# Designing a nanobody against a roadblock/LC7 protein

The target, a roadblock/LC7 domain-containing protein from Nocardiopsaceae: MNKTGPPSTSPALSALLAEVPGVENVVLCTEGGMVHTLARGADRRGADQLSALGSFLFSGAGRIGSLTRYGAVDHVVIRLRGGGSLLVRPVGEFLRVVMLTRADTPLPRAAVALDRLVQELEGSLPARR

The starting nanobody (VHH): QVQLQESGGGLVQAGGSLRLSCAASGQTSGINFMGWFRQAPGKEREFVALIGWHRGRTYYADSVQGRFTISRDNAETTVYLQMNSLKPEDTAVYYCAAIMLRSGGSPELTDYWGQGTQVTVSS

Predicted starting complex, target first:
């Protein structure tokens, strides 16, 4: 599926979009920012941008965990002044889910839906460090 | 390398019920989701229902919420779709899907699809 060429659309990510009103985009990508899968309806340019930003932010946040006694970063949330939020959650050791929401999205609901998606995906992957 | 076999489609009058089944075989360890999509003539394939294989969370399209119920039998690697209060708009070929996050060097989500089963709802 993910060879050379455009990212495939995952029905699982599309179901997440249907569950949570106000999700604008969601992508599954590598820690290096390469898009593996995007939700139905998301454009590719936006997916590439979200992947790059999410990977950069999560890697940077990881350095904070190294500097504190609280261990590895669980997730990143960025609230944007003009609206919306960016959520980044790891999936196993090498993957990230990056989600962009509108300002009117109930963030706790979006976070729970994202956590449920990740739990199902991690069921077949090695545990995170 | 997962094979999916649907059954249970047919002709039914509006207001009636049908139950679809889909059995998965082959390398089924690692399935993350199973569920149903449908395609009416001249339309794109659309999401109907999905169930998470590890935690059992269910997901439904708005158009079927409250009328359709997805369930699973993990021992047989089988998913079911109970369709109640059927409408002519539900007429479509129903496809079983299995979604697997392939582990290894370059993880990615892979979709497997059945051949489809026809559901026709007459008025």

Every complex here was modeled and every outcome predicted; nothing was measured. Numbering is sequential along each chain, and residues are the nanobody's unless assigned to the target.

The site centered on two helical stretches of the target, P11–E19 and R116–S124. In the starting model, F33 of CDR1 lay between them, while the CDR2 backbone hydrogen-bonded to target E120. In CDR3, L101 rested against target L95, L121 and L125.

## 1. F33Y, I99L and L101Y

Together, these mutations were predicted to impair binding severely. F33 had touched target A12, L117 and E120, I99 had grazed target P11, and L101 had sat among leucines. The candidate could not be placed reliably. Tyrosine hydroxyls may have suited these largely nonpolar surfaces poorly, but no mutation was isolated.

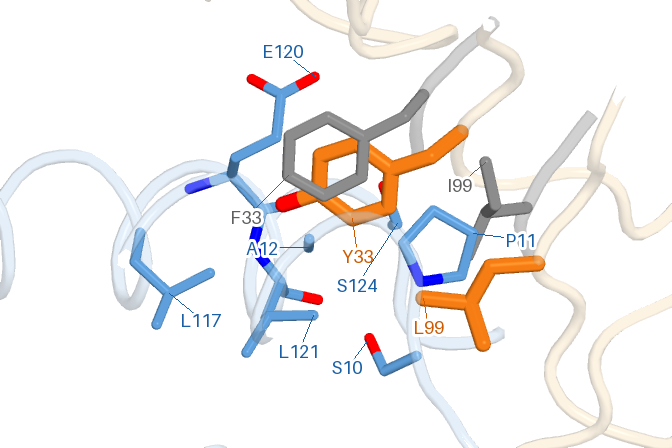
F33Y and I99L near target P11, A12, L117 and E120, with old side chains gray, new ones orange and target residues blue. Here and below, any dashes link polar atoms that lie close in one sampled model; the text follows the consensus of the predictions, so the two can differ.

## 2. G105R

G105R was predicted to improve binding. The CDR3 glycine had made no lasting contact, whereas arginine lay against target F94, plausibly because its long chain and flat, charged tip suit an aromatic ring. Elsewhere, F33 traded target A12 for L16, and framework F37 gained target A12 and A15. This candidate became the parent sequence.

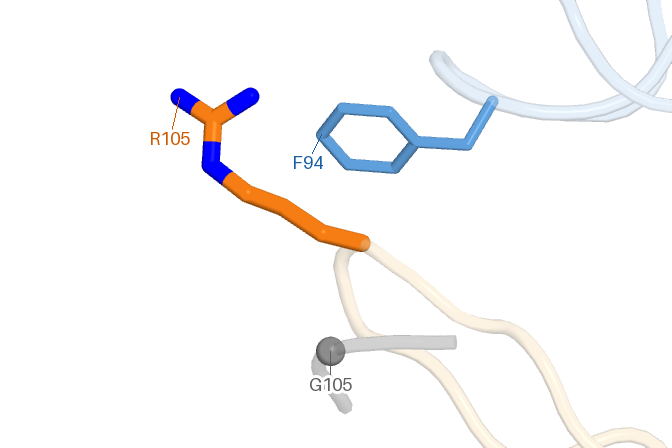
G105R beside target F94.

## 3. L101A

With L101A, the candidate scored far below the parent sequence. Leucine had contacted target L95, L121 and L125, its backbone bonding to target S124. Alanine left no dependable model, probably because a methyl group could not cover that hydrophobic patch.

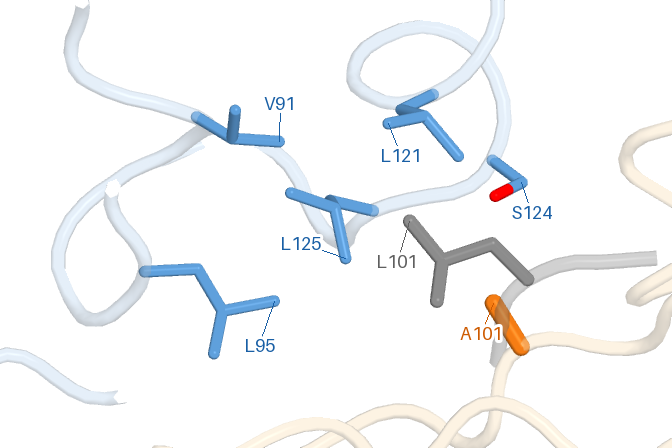
L101A with target L95, L121, S124 and L125.

## 4. G30D, R55E and G104T

This combination was predicted to destabilize the complex greatly. G30 and G104 had only brushed target S124 and F94, respectively, while R55 had leaned on target E120. No clear binding mode emerged. New negative charge near that glutamate was one possible cause, and lost glycine flexibility another.

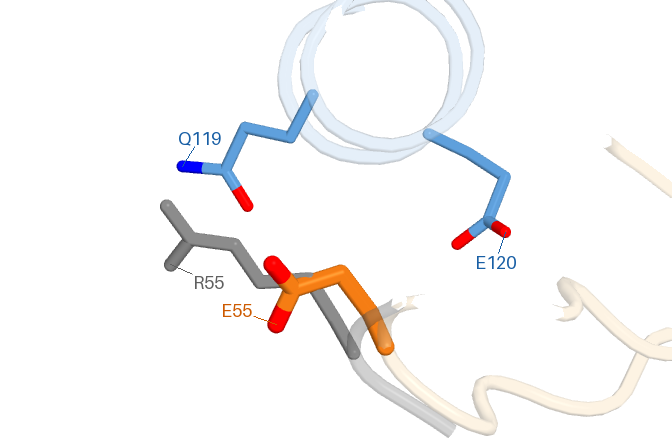
R55E beside target Q119 and E120.

## 5. D111F

D111F was predicted to weaken binding sharply. The CDR3 aspartate had hydrogen-bonded to target S10 and the backbone of target A12, at the start of a helix, where negative charge is generally favorable. Phenylalanine offered neither charge nor bonding groups, which may explain why its placement was unresolved.

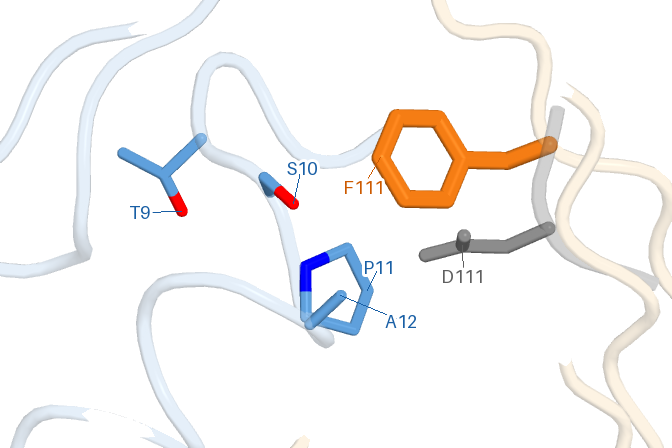
D111F near target S10, P11 and A12.

## 6. R57Y, R105G and D111V

The candidate carrying these mutations scored below the parent sequence. Y57 kept contact with target R116 without arginine's like charge, and also met target E120. However, G105 gave up target F94, and V111 exchanged aspartate's hydrogen bonds for contact with target P11. Those losses may have outweighed any benefit from tyrosine.

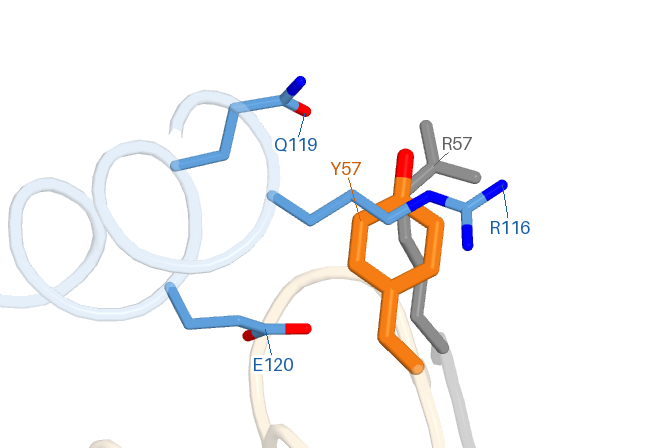
R57Y with target R116, Q119 and E120.

## 7. F33W, R57Y and D111E

These mutations were predicted to strengthen binding, and all entered the parent sequence. W33 met target L16, L117, E120 and L121, as phenylalanine had, but with a larger ring system. Y57 removed a positive charge beside target R116. E111 still touched target S10 but lost aspartate's hydrogen bonds. Fuller packing and less repulsion were plausible reasons, though their contributions could not be separated.

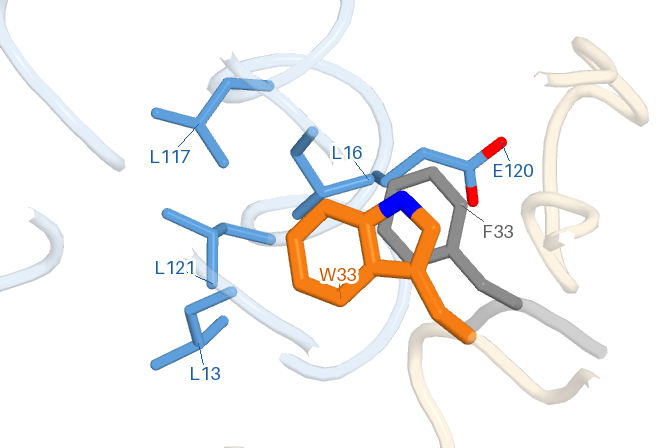
F33W among target L16, L117, E120 and L121.

## 8. Y57R, T110I and E111D

This set was predicted to impair binding heavily. Y57 had contacted target R116, E111 had touched target S10, and T110 had lacked a consistent partner. The new model was too uncertain to read. Restoring arginine may have revived repulsion, but R57 and D111 had been tolerated earlier, so the contacts did not explain so large a drop.

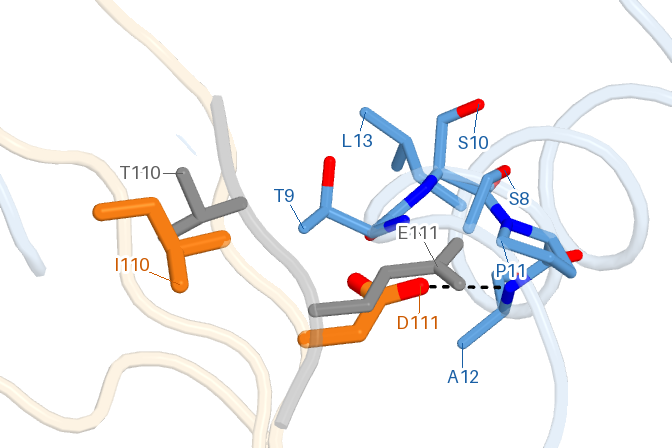
E111D and T110I near target S10, P11 and A12.

## 9. N32D, H54Y and L101V

Combined, these mutations scored far below the parent sequence and gave no trustworthy arrangement. N32 had hydrogen-bonded to the target's E120 backbone and S124, H54 had touched target E120 and G123, and L101 had met target L121 and L125. Charged aspartate cannot donate a hydrogen bond, and valine has less reach than leucine; either might have mattered.

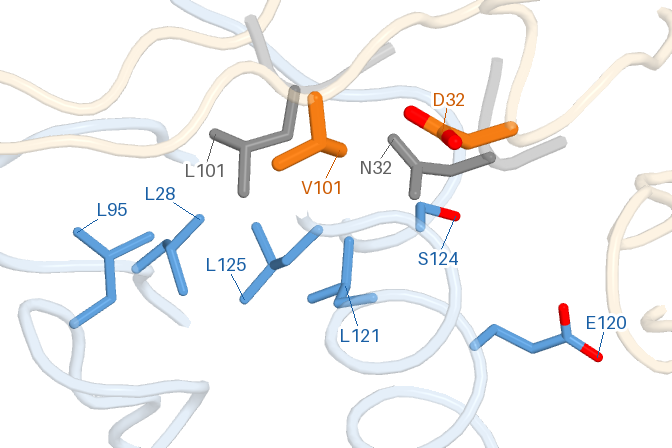
L101V and N32D with target E120, L121, S124 and L125.

## 10. H54F and E111D

This pair was predicted to stabilize the complex and was carried into the parent sequence. F54 kept the backbone bond to target E120 and now lay over target G123 and S124. D111 recovered its hydrogen bonds to the target's S10 and A12 backbone. The nanobody also moved, and N32 regained a bond to the target's L121 backbone, so neither mutation could take sole credit.

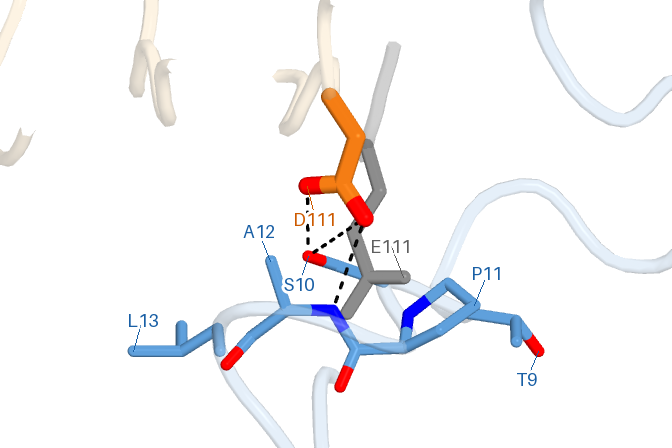
E111D beside target S10, P11 and A12.

## 11. L50H, G56L and L101T

These mutations were predicted to weaken binding drastically. L50 had touched target L16, the G56 backbone had bonded to target E120, and L101 had covered the target's leucine patch. With no reliable model, polar groups on hydrophobic surfaces and crowding in CDR2 both remained possible causes.

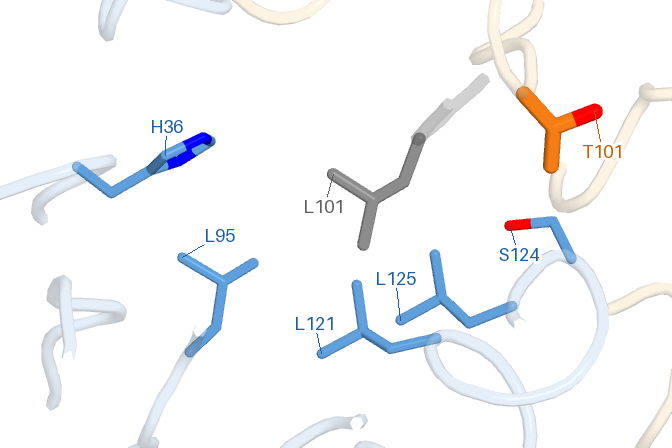
L101T, laid onto the parent sequence's pose, near target L95, L121 and L125.

## 12. N32F, F54M and L109V

This candidate scored far below the parent sequence, and its position on the target was uncertain. Phenylalanine removed the amide through which N32 had bonded to target E120, L121 and S124. Methionine replaced the ring over target G123 and S124, and valine shortened a side chain that had reached target S10, L13, H36 and T37. Any of these could have contributed.

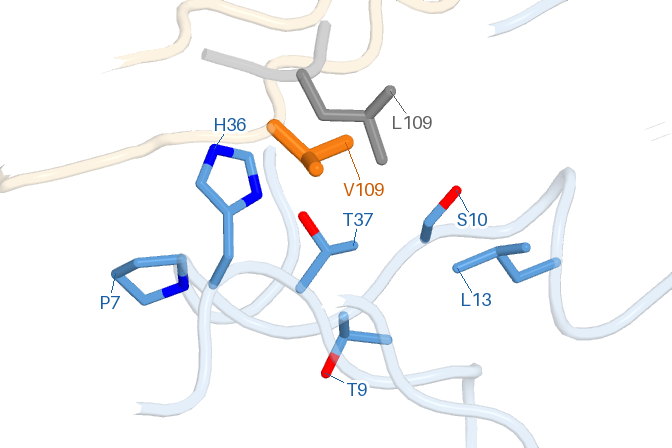
L109V among target S10, L13, H36 and T37.

## 13. I99M

I99M was predicted to impair binding. Both residues touched target A12 and L13, but with methionine, L109 lost target H36 and T37, and D111 no longer packed against target A12. Branched isoleucine may have supported the shape of CDR3 better.

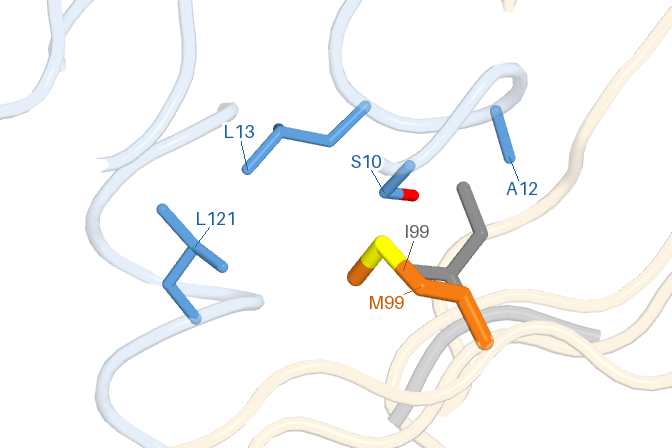
I99M beside target A12 and L13.

## 14. R55N

On its own, R55N was predicted to destabilize the complex severely. Arginine had lain along target Q119 and E120, hydrogen-bonding to the former. Asparagine formed new bonds to the target's E120 and R116 backbone, but the nanobody shifted, and G56 and Y57 lost their backbone bonds to target E120. The new bonds apparently could not compensate for the loop's loosened grip.

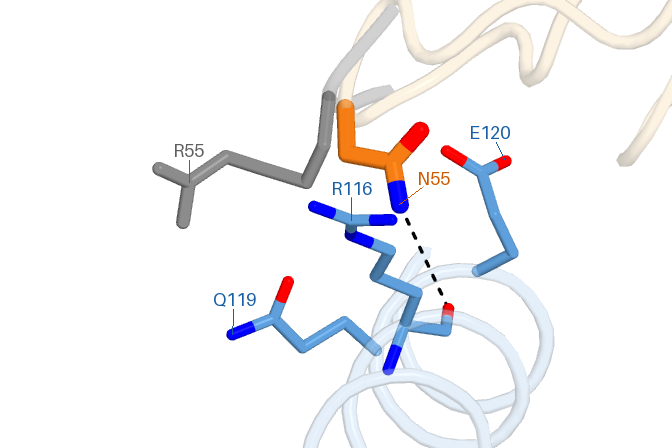
R55N with target R116, Q119 and E120.

## 15. F54W, S103L and D111P

With these mutations, the candidate scored below the parent sequence. W54 added packing against target E120, but L103 lost target P126, and P111 touched target P11 in place of aspartate's hydrogen bonds. W33 also lost target L13 and L16, so the cost may have been spread across the interface.

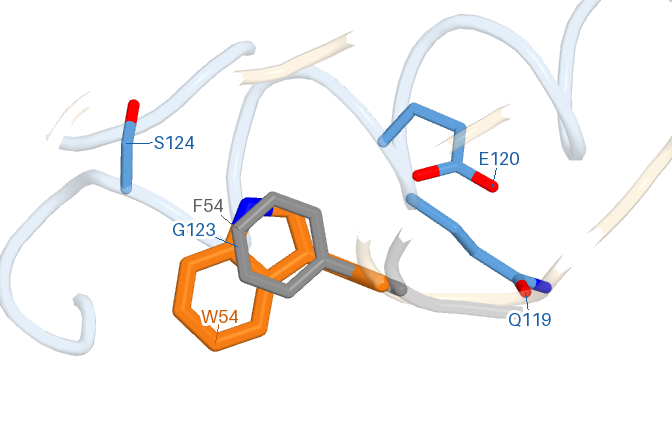
F54W near target E120, G123 and S124.

## 16. N32L

N32L was predicted to weaken binding greatly. Leucine touched target L121 but could not reproduce asparagine's hydrogen bonds to target S124 and the backbone of target E120 and L121. Because the side chains are similar in size, lost polar bonding was the likely cause. Y57 also lost its backbone bond to target E120.

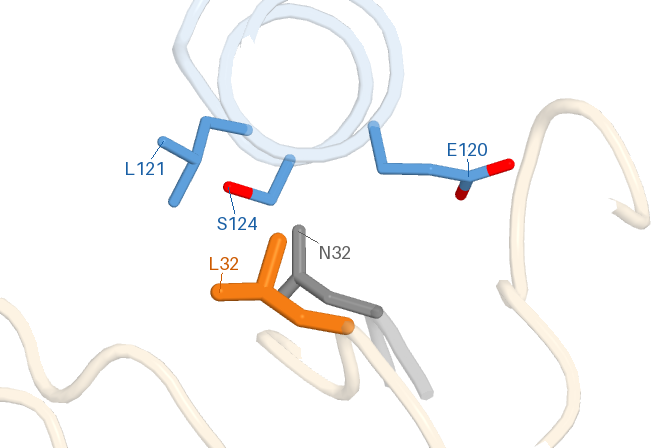
N32L beside target E120, L121 and S124.

## What this target wants from a binder

Candidate 10 was the best design, scoring far above the start with the net mutations F33W, H54F, R57Y and G105R.

Its sequence: QVQLQESGGGLVQAGGSLRLSCAASGQTSGINWMGWFRQAPGKEREFVALIGWFRGYTYYADSVQGRFTISRDNAETTVYLQMNSLKPEDTAVYYCAAIMLRSGRSPELTDYWGQGTQVTVSS

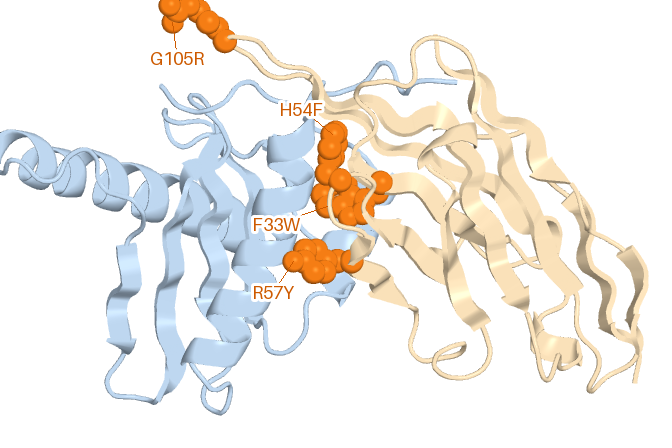
The final complex, with the target pale blue, the binder pale orange and side chains that differ from the start as orange spheres.

The predictions favored a hydrophobic center, with L101 on target L95, L121 and L125, a large aromatic at 33 between the helices, and isoleucine over methionine at 99. Around it, they favored N32 bonding to the target backbone, an acidic residue at 111 near target S10, and R105 against target F94. In CDR2, they favored R55 and a backbone closed around target E120. Support for W33, F54 and Y57 came only from combined mutations.

The predictions argued against shrinking L101, making positions 32 or 111 nonpolar, and trading the CDR2 backbone's hydrogen bonds for new side-chain ones.